# Shaping a minibinder for the UPF0102 protein A2570_01240

The target sequence, from UPF0102 protein A2570_01240 of the Parcubacteria group: MISETGKIGEGLAVDYLKSEGFKILEKNFRTKFGELDIVCKKGKLLVFVEVKAAVSGPLTHDCKSVGNEVFQPEQHFTKQKITRLKRAAEIFLIKNKLPSDTEQRLDLAALDLDEEKKLLNLRYYENVTG

The starting minibinder, 65 residues long: QDRERVRLRFIVNNARGRRVATLIFTVTRADAREVGRLRASGAPPDEILRLASADGLAAIRRLLQ

Predicted complex (target, then binder):
Amino acid sequence: MISETGKIGEGLAVDYLKSEGFKILEKNFRTKFGELDIVCKKGKLLVFVEVKAAVSGPLTHDCKSVGNEVFQPEQHFTKQKITRLKRAAEIFLIKNKLPSDTEQRLDLAALDLDEEKKLLNLRYYENVTG
Amino acid sequence: QDRERVRLRFIVNNARGRRVATLIFTVTRADAREVGRLRASGAPPDEILRLASADGLAAIRRLLQ
């Protein structure tokens, strides 16, 4: 189940990807190995996008922990997570009859929202496994 | 009008010119104007990014390594 913040973040990531010329192929593709949040393509490049959204709301009015960790994709991608995402990507290729050597990339869309769920920032990282 | 929110977009490229990240920040129109002034004056990119987001510079440097 995706949280309300996660659903809003995913929608914002989709809007961003469309504005960048990607075609959305699938959302929330579930496999026994894991889930692919967004599958999209641009030309022959297939891109799997992980979405991480959080609300920047201070219980103490200080927000410094959220702001100070804006650009640390390594903390959100363990080797185990990447392995599971790659396995799910392989299943996507098979089910969609795409060649195993299809050019593909794993990206991260990290978003901070305000308490009204409006976008504060979007940090889009390309090729997080490379 | 200076308190109106606008979005600033930054493209981060590696040394070979390949895009590695895109950063979008919601800032005030006043901050966006100051970023524009710094760019026009030839301010180094990392000084400009510090104004837009204090955390953005550290993350960008890690991506470029």

The site centered on a target strand running from Leu120 to Glu126, flanked by helices bearing Tyr16, Glu20 and Phe71. The binder's second strand paired with it through backbone hydrogen bonds. All structures and binding outcomes here were computed, and none was tested experimentally.

Each candidate was made from the parent sequence, the best design up to that point. Residues belong to the binder unless labeled as the target's.

## 1. Positions 56 and 59

The first candidate changed glycine 56 to leucine and alanine 59 to aspartate, two loop residues without lasting target contacts. Predicted binding stayed about the same, so the parent sequence was kept. Leu56 rested against target Arg123 and Asp59 formed a salt bridge with it, but the binder also shifted, and the added contacts brought no clear benefit.

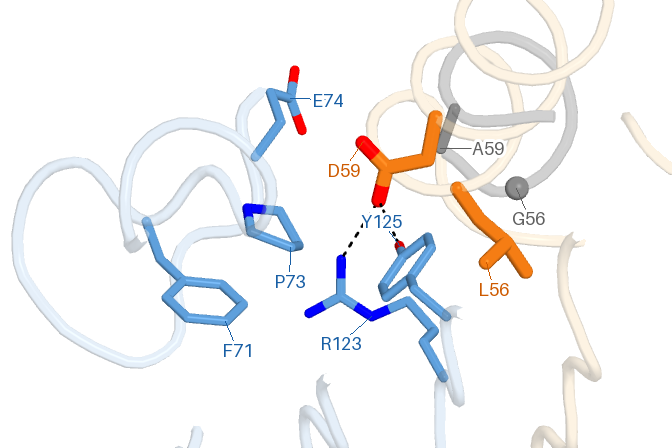
Glycine 56 to leucine and alanine 59 to aspartate near target Arg123 and Tyr125, with old side chains gray, new ones orange and target residues blue. These views use one predicted model apiece and draw its polar contacts as dashes; the discussion ignores those that don't recur across predictions.

## 2. Positions 20, 23 and 25

The swaps were valine 20 to alanine, leucine 23 to asparagine and phenylalanine 25 to valine. Val20 had shared a backbone hydrogen bond with target Glu126, Leu23 had touched target Phe71 and Arg123, and Phe25 had met target Asn121. This candidate was predicted to associate far less readily and was dropped. No reliable binding arrangement emerged, perhaps because the pairing strand lost too much nonpolar surface.

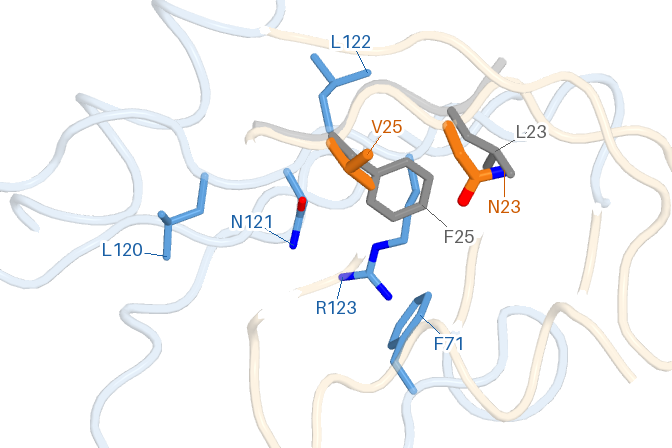
Leucine 23 to asparagine and phenylalanine 25 to valine, with target Phe71, Asn121 and Arg123.

## 3. Position 26

Next came threonine 26 to valine. The threonine had hydrogen-bonded to the backbone of target Leu119 and Leu120 and leaned on the latter. Modeled binding rose, making this the parent sequence. In a shifted pose, Val26 kept the backbone pairing with target Leu120 and nestled against both leucines, which probably suited a methyl group better than a hydroxyl.

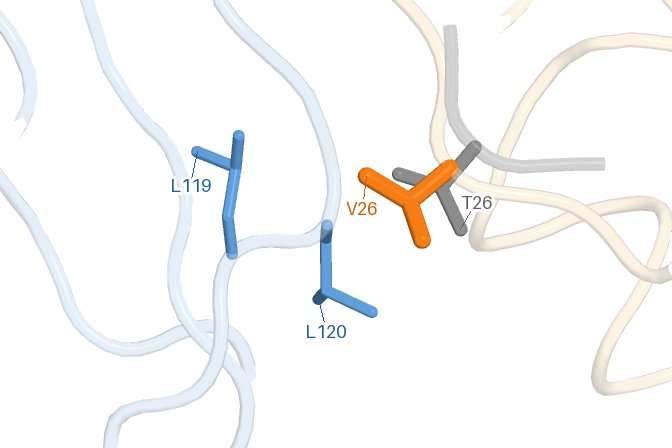
Threonine 26 to valine beside target Leu119 and Leu120.

## 4. Position 42

Glycine 42 to alanine altered a spot in the first helix with no stable target contact. The modeled variant seemed no different as a binder and was set aside. Although the pose moved, the added methyl group found no partner on the target.

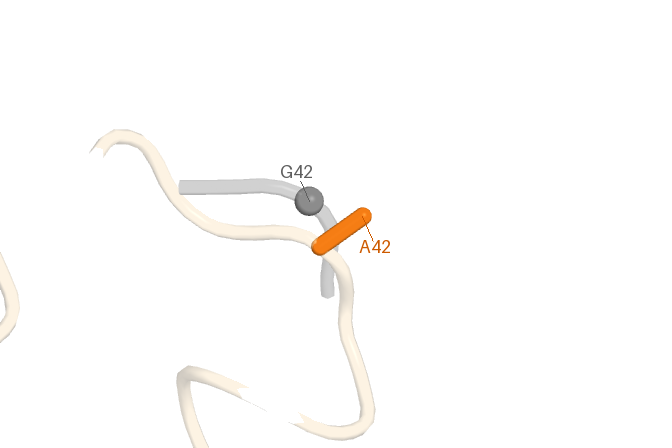
Glycine 42 to alanine, with no target residue close enough to show.

## 5. Positions 5, 7 and 25

This candidate combined arginine 5 to threonine, arginine 7 to lysine and phenylalanine 25 to leucine. Arg5 had lacked a target partner, Arg7 had grazed target Leu119, and Phe25 had rested on target Asn121. The prediction was worse binding, so the parent sequence stayed. Neither Thr5 nor Lys7 engaged the target, and Leu25 only brushed target Leu120 and Asn121, possibly a poor substitute for a broad ring.

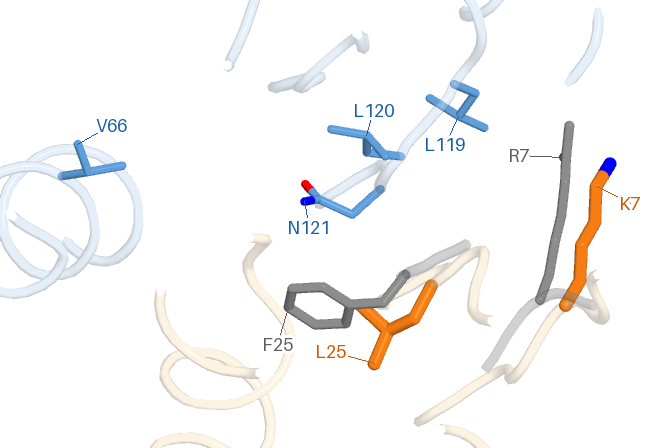
Arginine 7 to lysine and phenylalanine 25 to leucine, with target Leu119, Leu120 and Asn121.

## 6. Positions 39, 43 and 58

Arginine 39 to leucine, in the first helix, came with two loop swaps, alanine 43 to valine and alanine 58 to valine. None of the old residues had consistently touched the target. Computationally, the candidate bound more favorably, and all three swaps were carried forward. The new side chains made no lasting target contacts either, though the binder shifted and Leu23 reached target Tyr125. Any benefit was probably indirect.

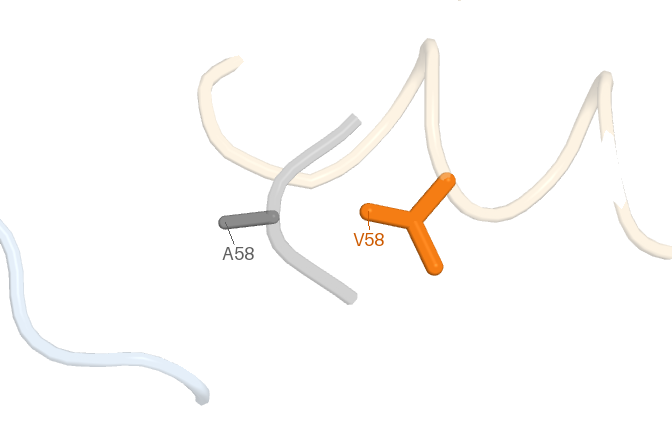
Alanine 58 to valine, with the old binder overlaid on the new pose and no target residue nearby.

## 7. Positions 18, 50 and 51

The swaps were arginine 18 to glutamine, arginine 50 to tyrosine and leucine 51 to phenylalanine. Loop residue Arg18 had grazed target Asn127. In the third strand, Arg50 had skimmed target Cys63, Lys64 and Gly67, while Leu51 pressed on that cysteine. Predicted binding weakened sharply, and the candidate was discarded. Gln18 lost contact, both rings merely brushed target Cys63, and Leu23 left target Tyr125. The rings may have displaced the binder.

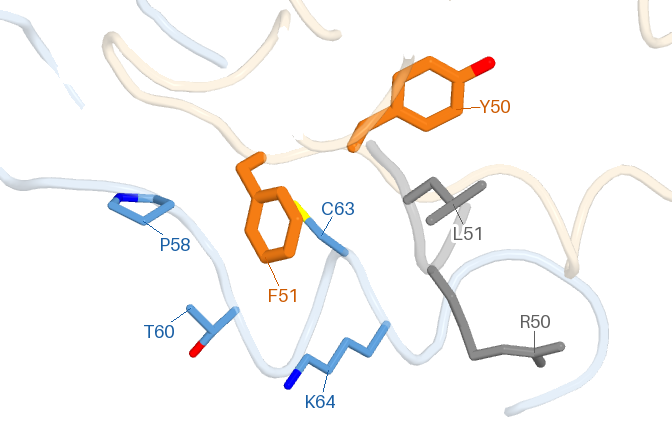
Arginine 50 to tyrosine and leucine 51 to phenylalanine near target Cys63 and Lys64, with the old binder overlaid on the new pose.

## 8. Positions 25 and 51

Phenylalanine 25 to leucine and leucine 51 to isoleucine replaced residues lying against target Asn121 and Cys63, respectively. The variant was expected to associate less readily and was not kept. Leu25 made only glancing contacts, Ile51 lost its partner, and Leu23 slipped off target Tyr125. Both swaps preserved nonpolar character, suggesting that shape mattered too.

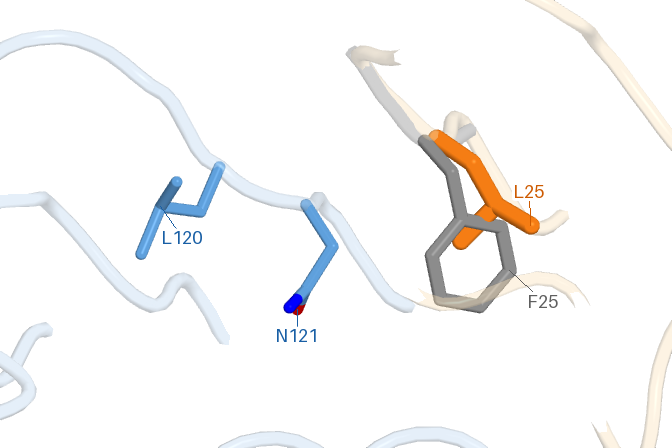
Phenylalanine 25 to leucine beside target Leu120 and Asn121.

## 9. Positions 7 and 49

Arginine 7 to lysine and leucine 49 to methionine changed strand residues that had lightly touched target Leu119 and Val66, respectively. Modeled binding dropped, leaving the parent sequence in place. Both light contacts vanished, and Arg19 moved its salt bridge from target Glu20 to Glu126. These changes did not single out a cause.

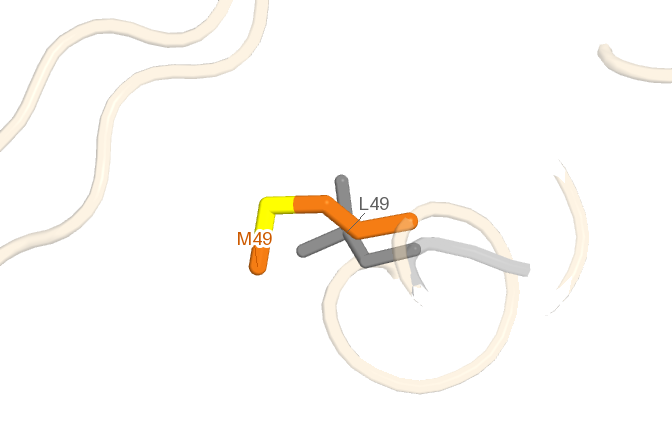
Leucine 49 to methionine, with no target residue within drawing range.

## 10. Positions 19 and 24

This candidate paired arginine 19 to tyrosine with isoleucine 24 to valine. Arg19 had formed a salt bridge with target Glu20 and touched target Glu126. Ile24 had lain against target Tyr16 while pairing with the backbone of target Leu122. In the model it seemed a far weaker binder, and it was dropped. No dependable complex emerged, plausibly because a positive charge and some nonpolar packing were removed together.

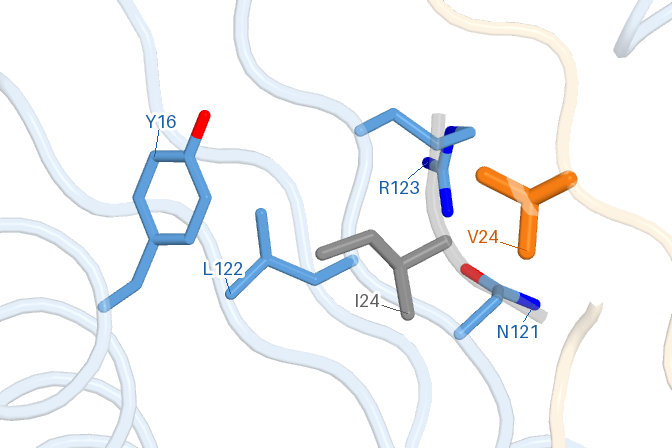
Isoleucine 24 to valine near target Tyr16 and Leu122, with the variant overlaid on the parent's pose.

## 11. Positions 7, 21 and 50

The swaps were arginine 7 to serine, alanine 21 to arginine and arginine 50 to tryptophan. Ala21 had sat against target Tyr125, while the arginines had grazed target Leu119 and the region around target Cys63. The prediction was much worse binding, so none was kept. The binder could not be placed with confidence. A long arginine may have crowded the paired strands, though the other swaps could also have contributed.

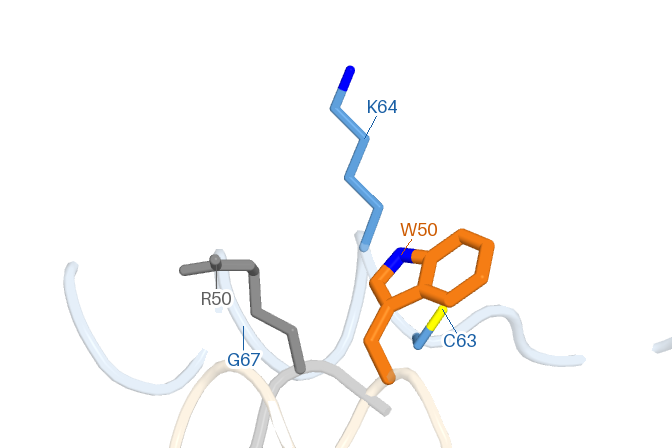
Arginine 50 to tryptophan near target Cys63, Lys64 and Gly67, with the variant overlaid on the parent's pose.

## 12. Positions 42 and 48

Glycine 42 to alanine returned, alongside isoleucine 48 to threonine in the third strand. Neither old residue had held a target contact. Computationally, this candidate bound far more favorably and became the parent sequence.

The binder shifted, with Ala42 against target Gly67 and Phe71, Val12 against the same ring, and Leu39 against target Val70. Arg19 gained a salt bridge to target Glu126, while Leu23 and Val26 lost packing against target Tyr125 and Leu120, respectively. Covering the nonpolar helical patch probably drove the gain. Because Ala42 alone had made no clear difference in candidate 4, it may have needed the swaps from candidate 6 or help from Thr48, which had no target partner itself.

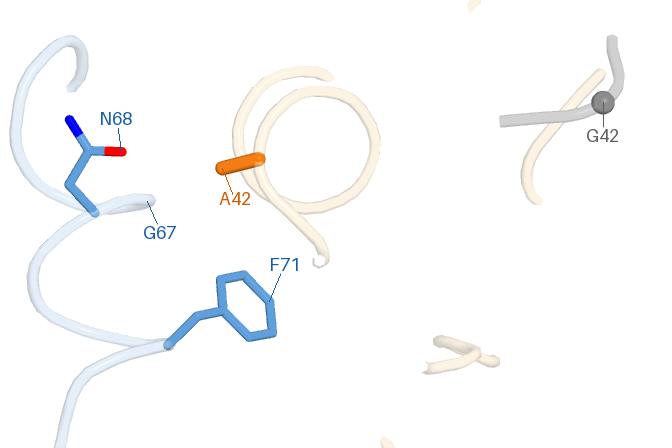
Glycine 42 to alanine near target Gly67, Asn68 and Phe71, with the old binder overlaid on the new pose.

## 13. Positions 9, 39 and 43

Arginine 9 to lysine came with leucine 39 to phenylalanine and valine 43 to phenylalanine. Arg9 had formed a salt bridge with target Glu20, Leu39 had covered target Val70 and Phe71, and Val43 had shared that ring. Predicted binding weakened greatly, and the parent sequence stood. Lys9 kept the bridge, but Phe39 moved to target Val66 and Phe43 to target Val70, while Val12 and Ala42 lost target Phe71. The rings were probably too bulky together.

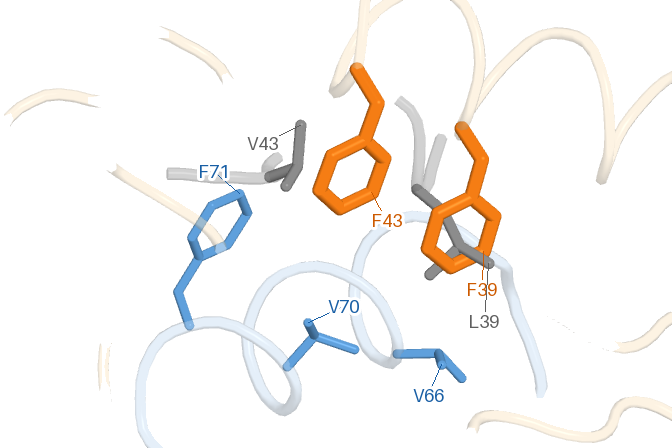
Leucine 39 and valine 43 each changed to phenylalanine, with target Val66, Val70 and Phe71.

## 14. Positions 20 and 39

Valine 20 to methionine altered the backbone partner of target Glu126, and leucine 39 to serine replaced a side chain touching target Val70 and Phe71. The variant was predicted to associate far less readily and was discarded. Met20 kept the backbone bond, but Ser39 lost contact, and Ala42 and Val43 left target Phe71. Serine was probably too small and polar to support the cluster.

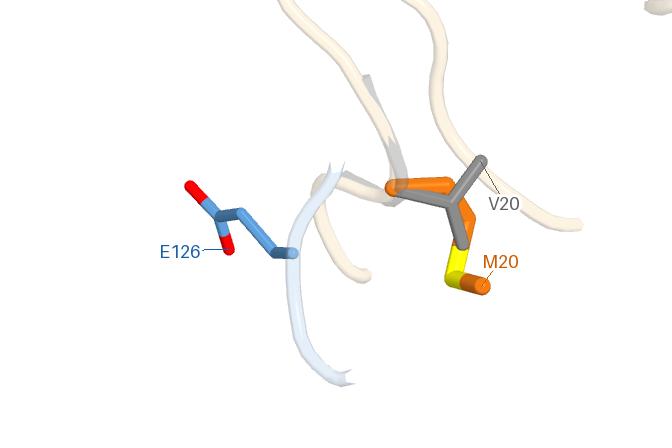
Valine 20 to methionine beside target Glu126.

## 15. Positions 20, 38 and 42

The swaps were valine 20 to phenylalanine, leucine 38 to tyrosine and alanine 42 to aspartate. Val20 had paired with target Glu126, Leu38 had touched target Cys63, and Ala42 had met target Gly67 and Phe71. Modeled binding fell steeply, so none was retained. Phe20 kept its backbone bond and reached target Val70, but positions 12, 38, 39 and 42 lost their packing. The cost of burying a charged aspartate was one plausible cause.

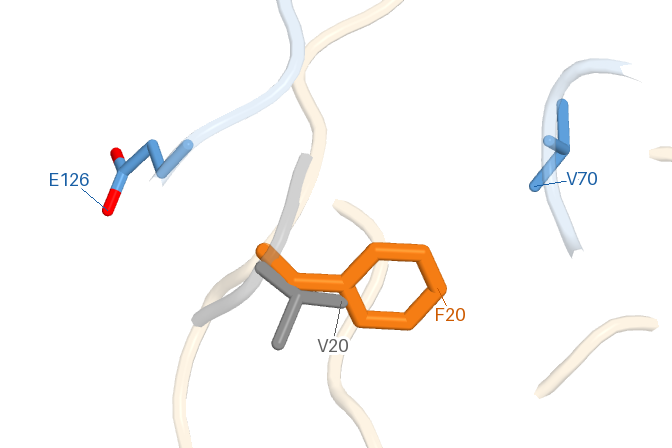
Valine 20 to phenylalanine with target Val70 and Glu126.

## 16. Positions 24 and 31

This candidate carried isoleucine 24 to leucine and aspartate 31 to glutamate. Ile24 had leaned on target Tyr16, and helix residue Asp31 had grazed target Thr60. The modeled variant seemed a weaker binder and was set aside. Leu24 still paired with target Leu122 but lost the tyrosine, Glu31 disengaged, and Val12 and Leu39 gave up some packing. Isoleucine's branching may have fitted better.

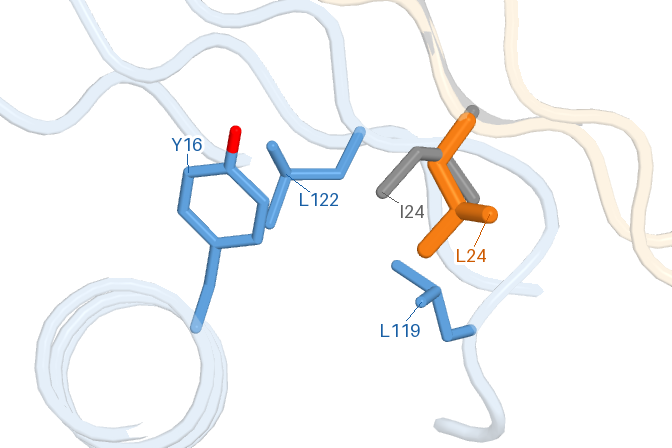
Isoleucine 24 to leucine with target Tyr16, Leu119 and Leu122.

## 17. Positions 9 and 39

Arginine 9 to histidine and leucine 39 to histidine replaced a salt-bridge partner of target Glu20 and a side chain covering target Val70 and Phe71. The prediction was far worse binding, and the parent sequence remained. Neither histidine held a target contact. Being polar and mostly uncharged, histidine probably supplied neither arginine's charge nor leucine's greasy surface.

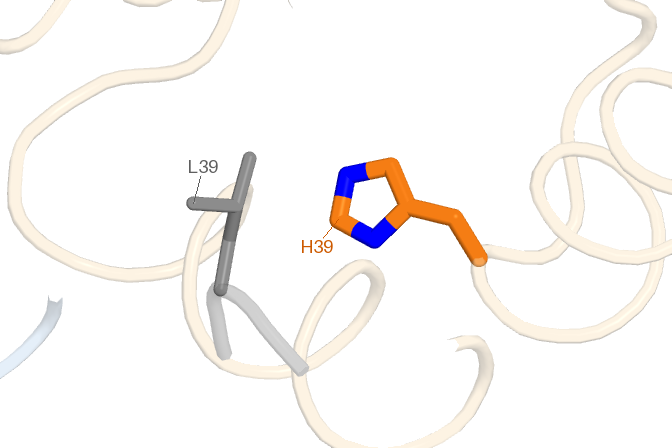
Leucine 39 to histidine, with the old binder overlaid on the new pose and no target residue nearby.

## What the target wanted

Candidate 12 was the best design, predicted to bind far better than the start and with a confidently modeled interface. It carried Val26, Leu39, Ala42, Val43, Thr48 and Val58.

Its sequence: QDRERVRLRFIVNNARGRRVATLIFVVTRADAREVGRLLASAVPPDETLRLASADGLVAIRRLLQ

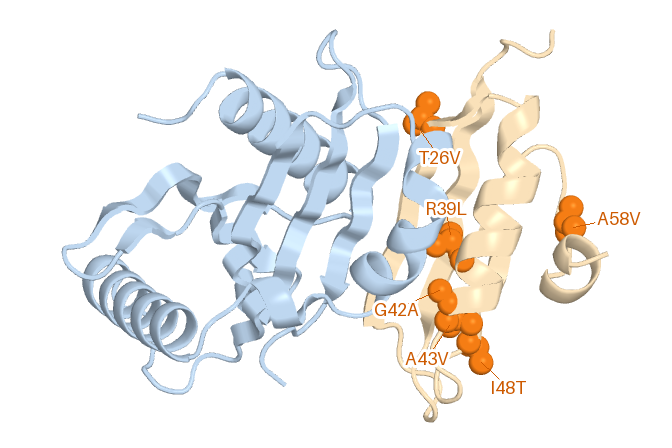
The final complex, with the target pale blue, the binder pale orange and side chains that differ from the start as orange spheres.

The predictions favored a strand whose positions 20, 22, 24 and 26 paired with the backbone of target Glu126, Tyr124, Leu122 and Leu120. Along it, they favored a small Ala21 against target Tyr125, a nonpolar Leu23, a beta-branched Ile24 against target Tyr16, an aromatic Phe25 against target Leu59 and Asn121, and Val26 against target Leu119.

They also favored modest nonpolar side chains around target Phe71, supplied by Val12, Leu39, Ala42, Val43 and Pro44, with Leu38 on target Cys63. Positively charged Arg9 and Arg19 complemented target Glu20 and Glu126.

Predicted binding suffered in candidates that put bulky rings, polar groups or charge into that cluster, trimmed or crowded the pairing strand, or removed those positive charges. Most swaps came in groups, so apart from valine over threonine at position 26, these individual preferences remained inferences.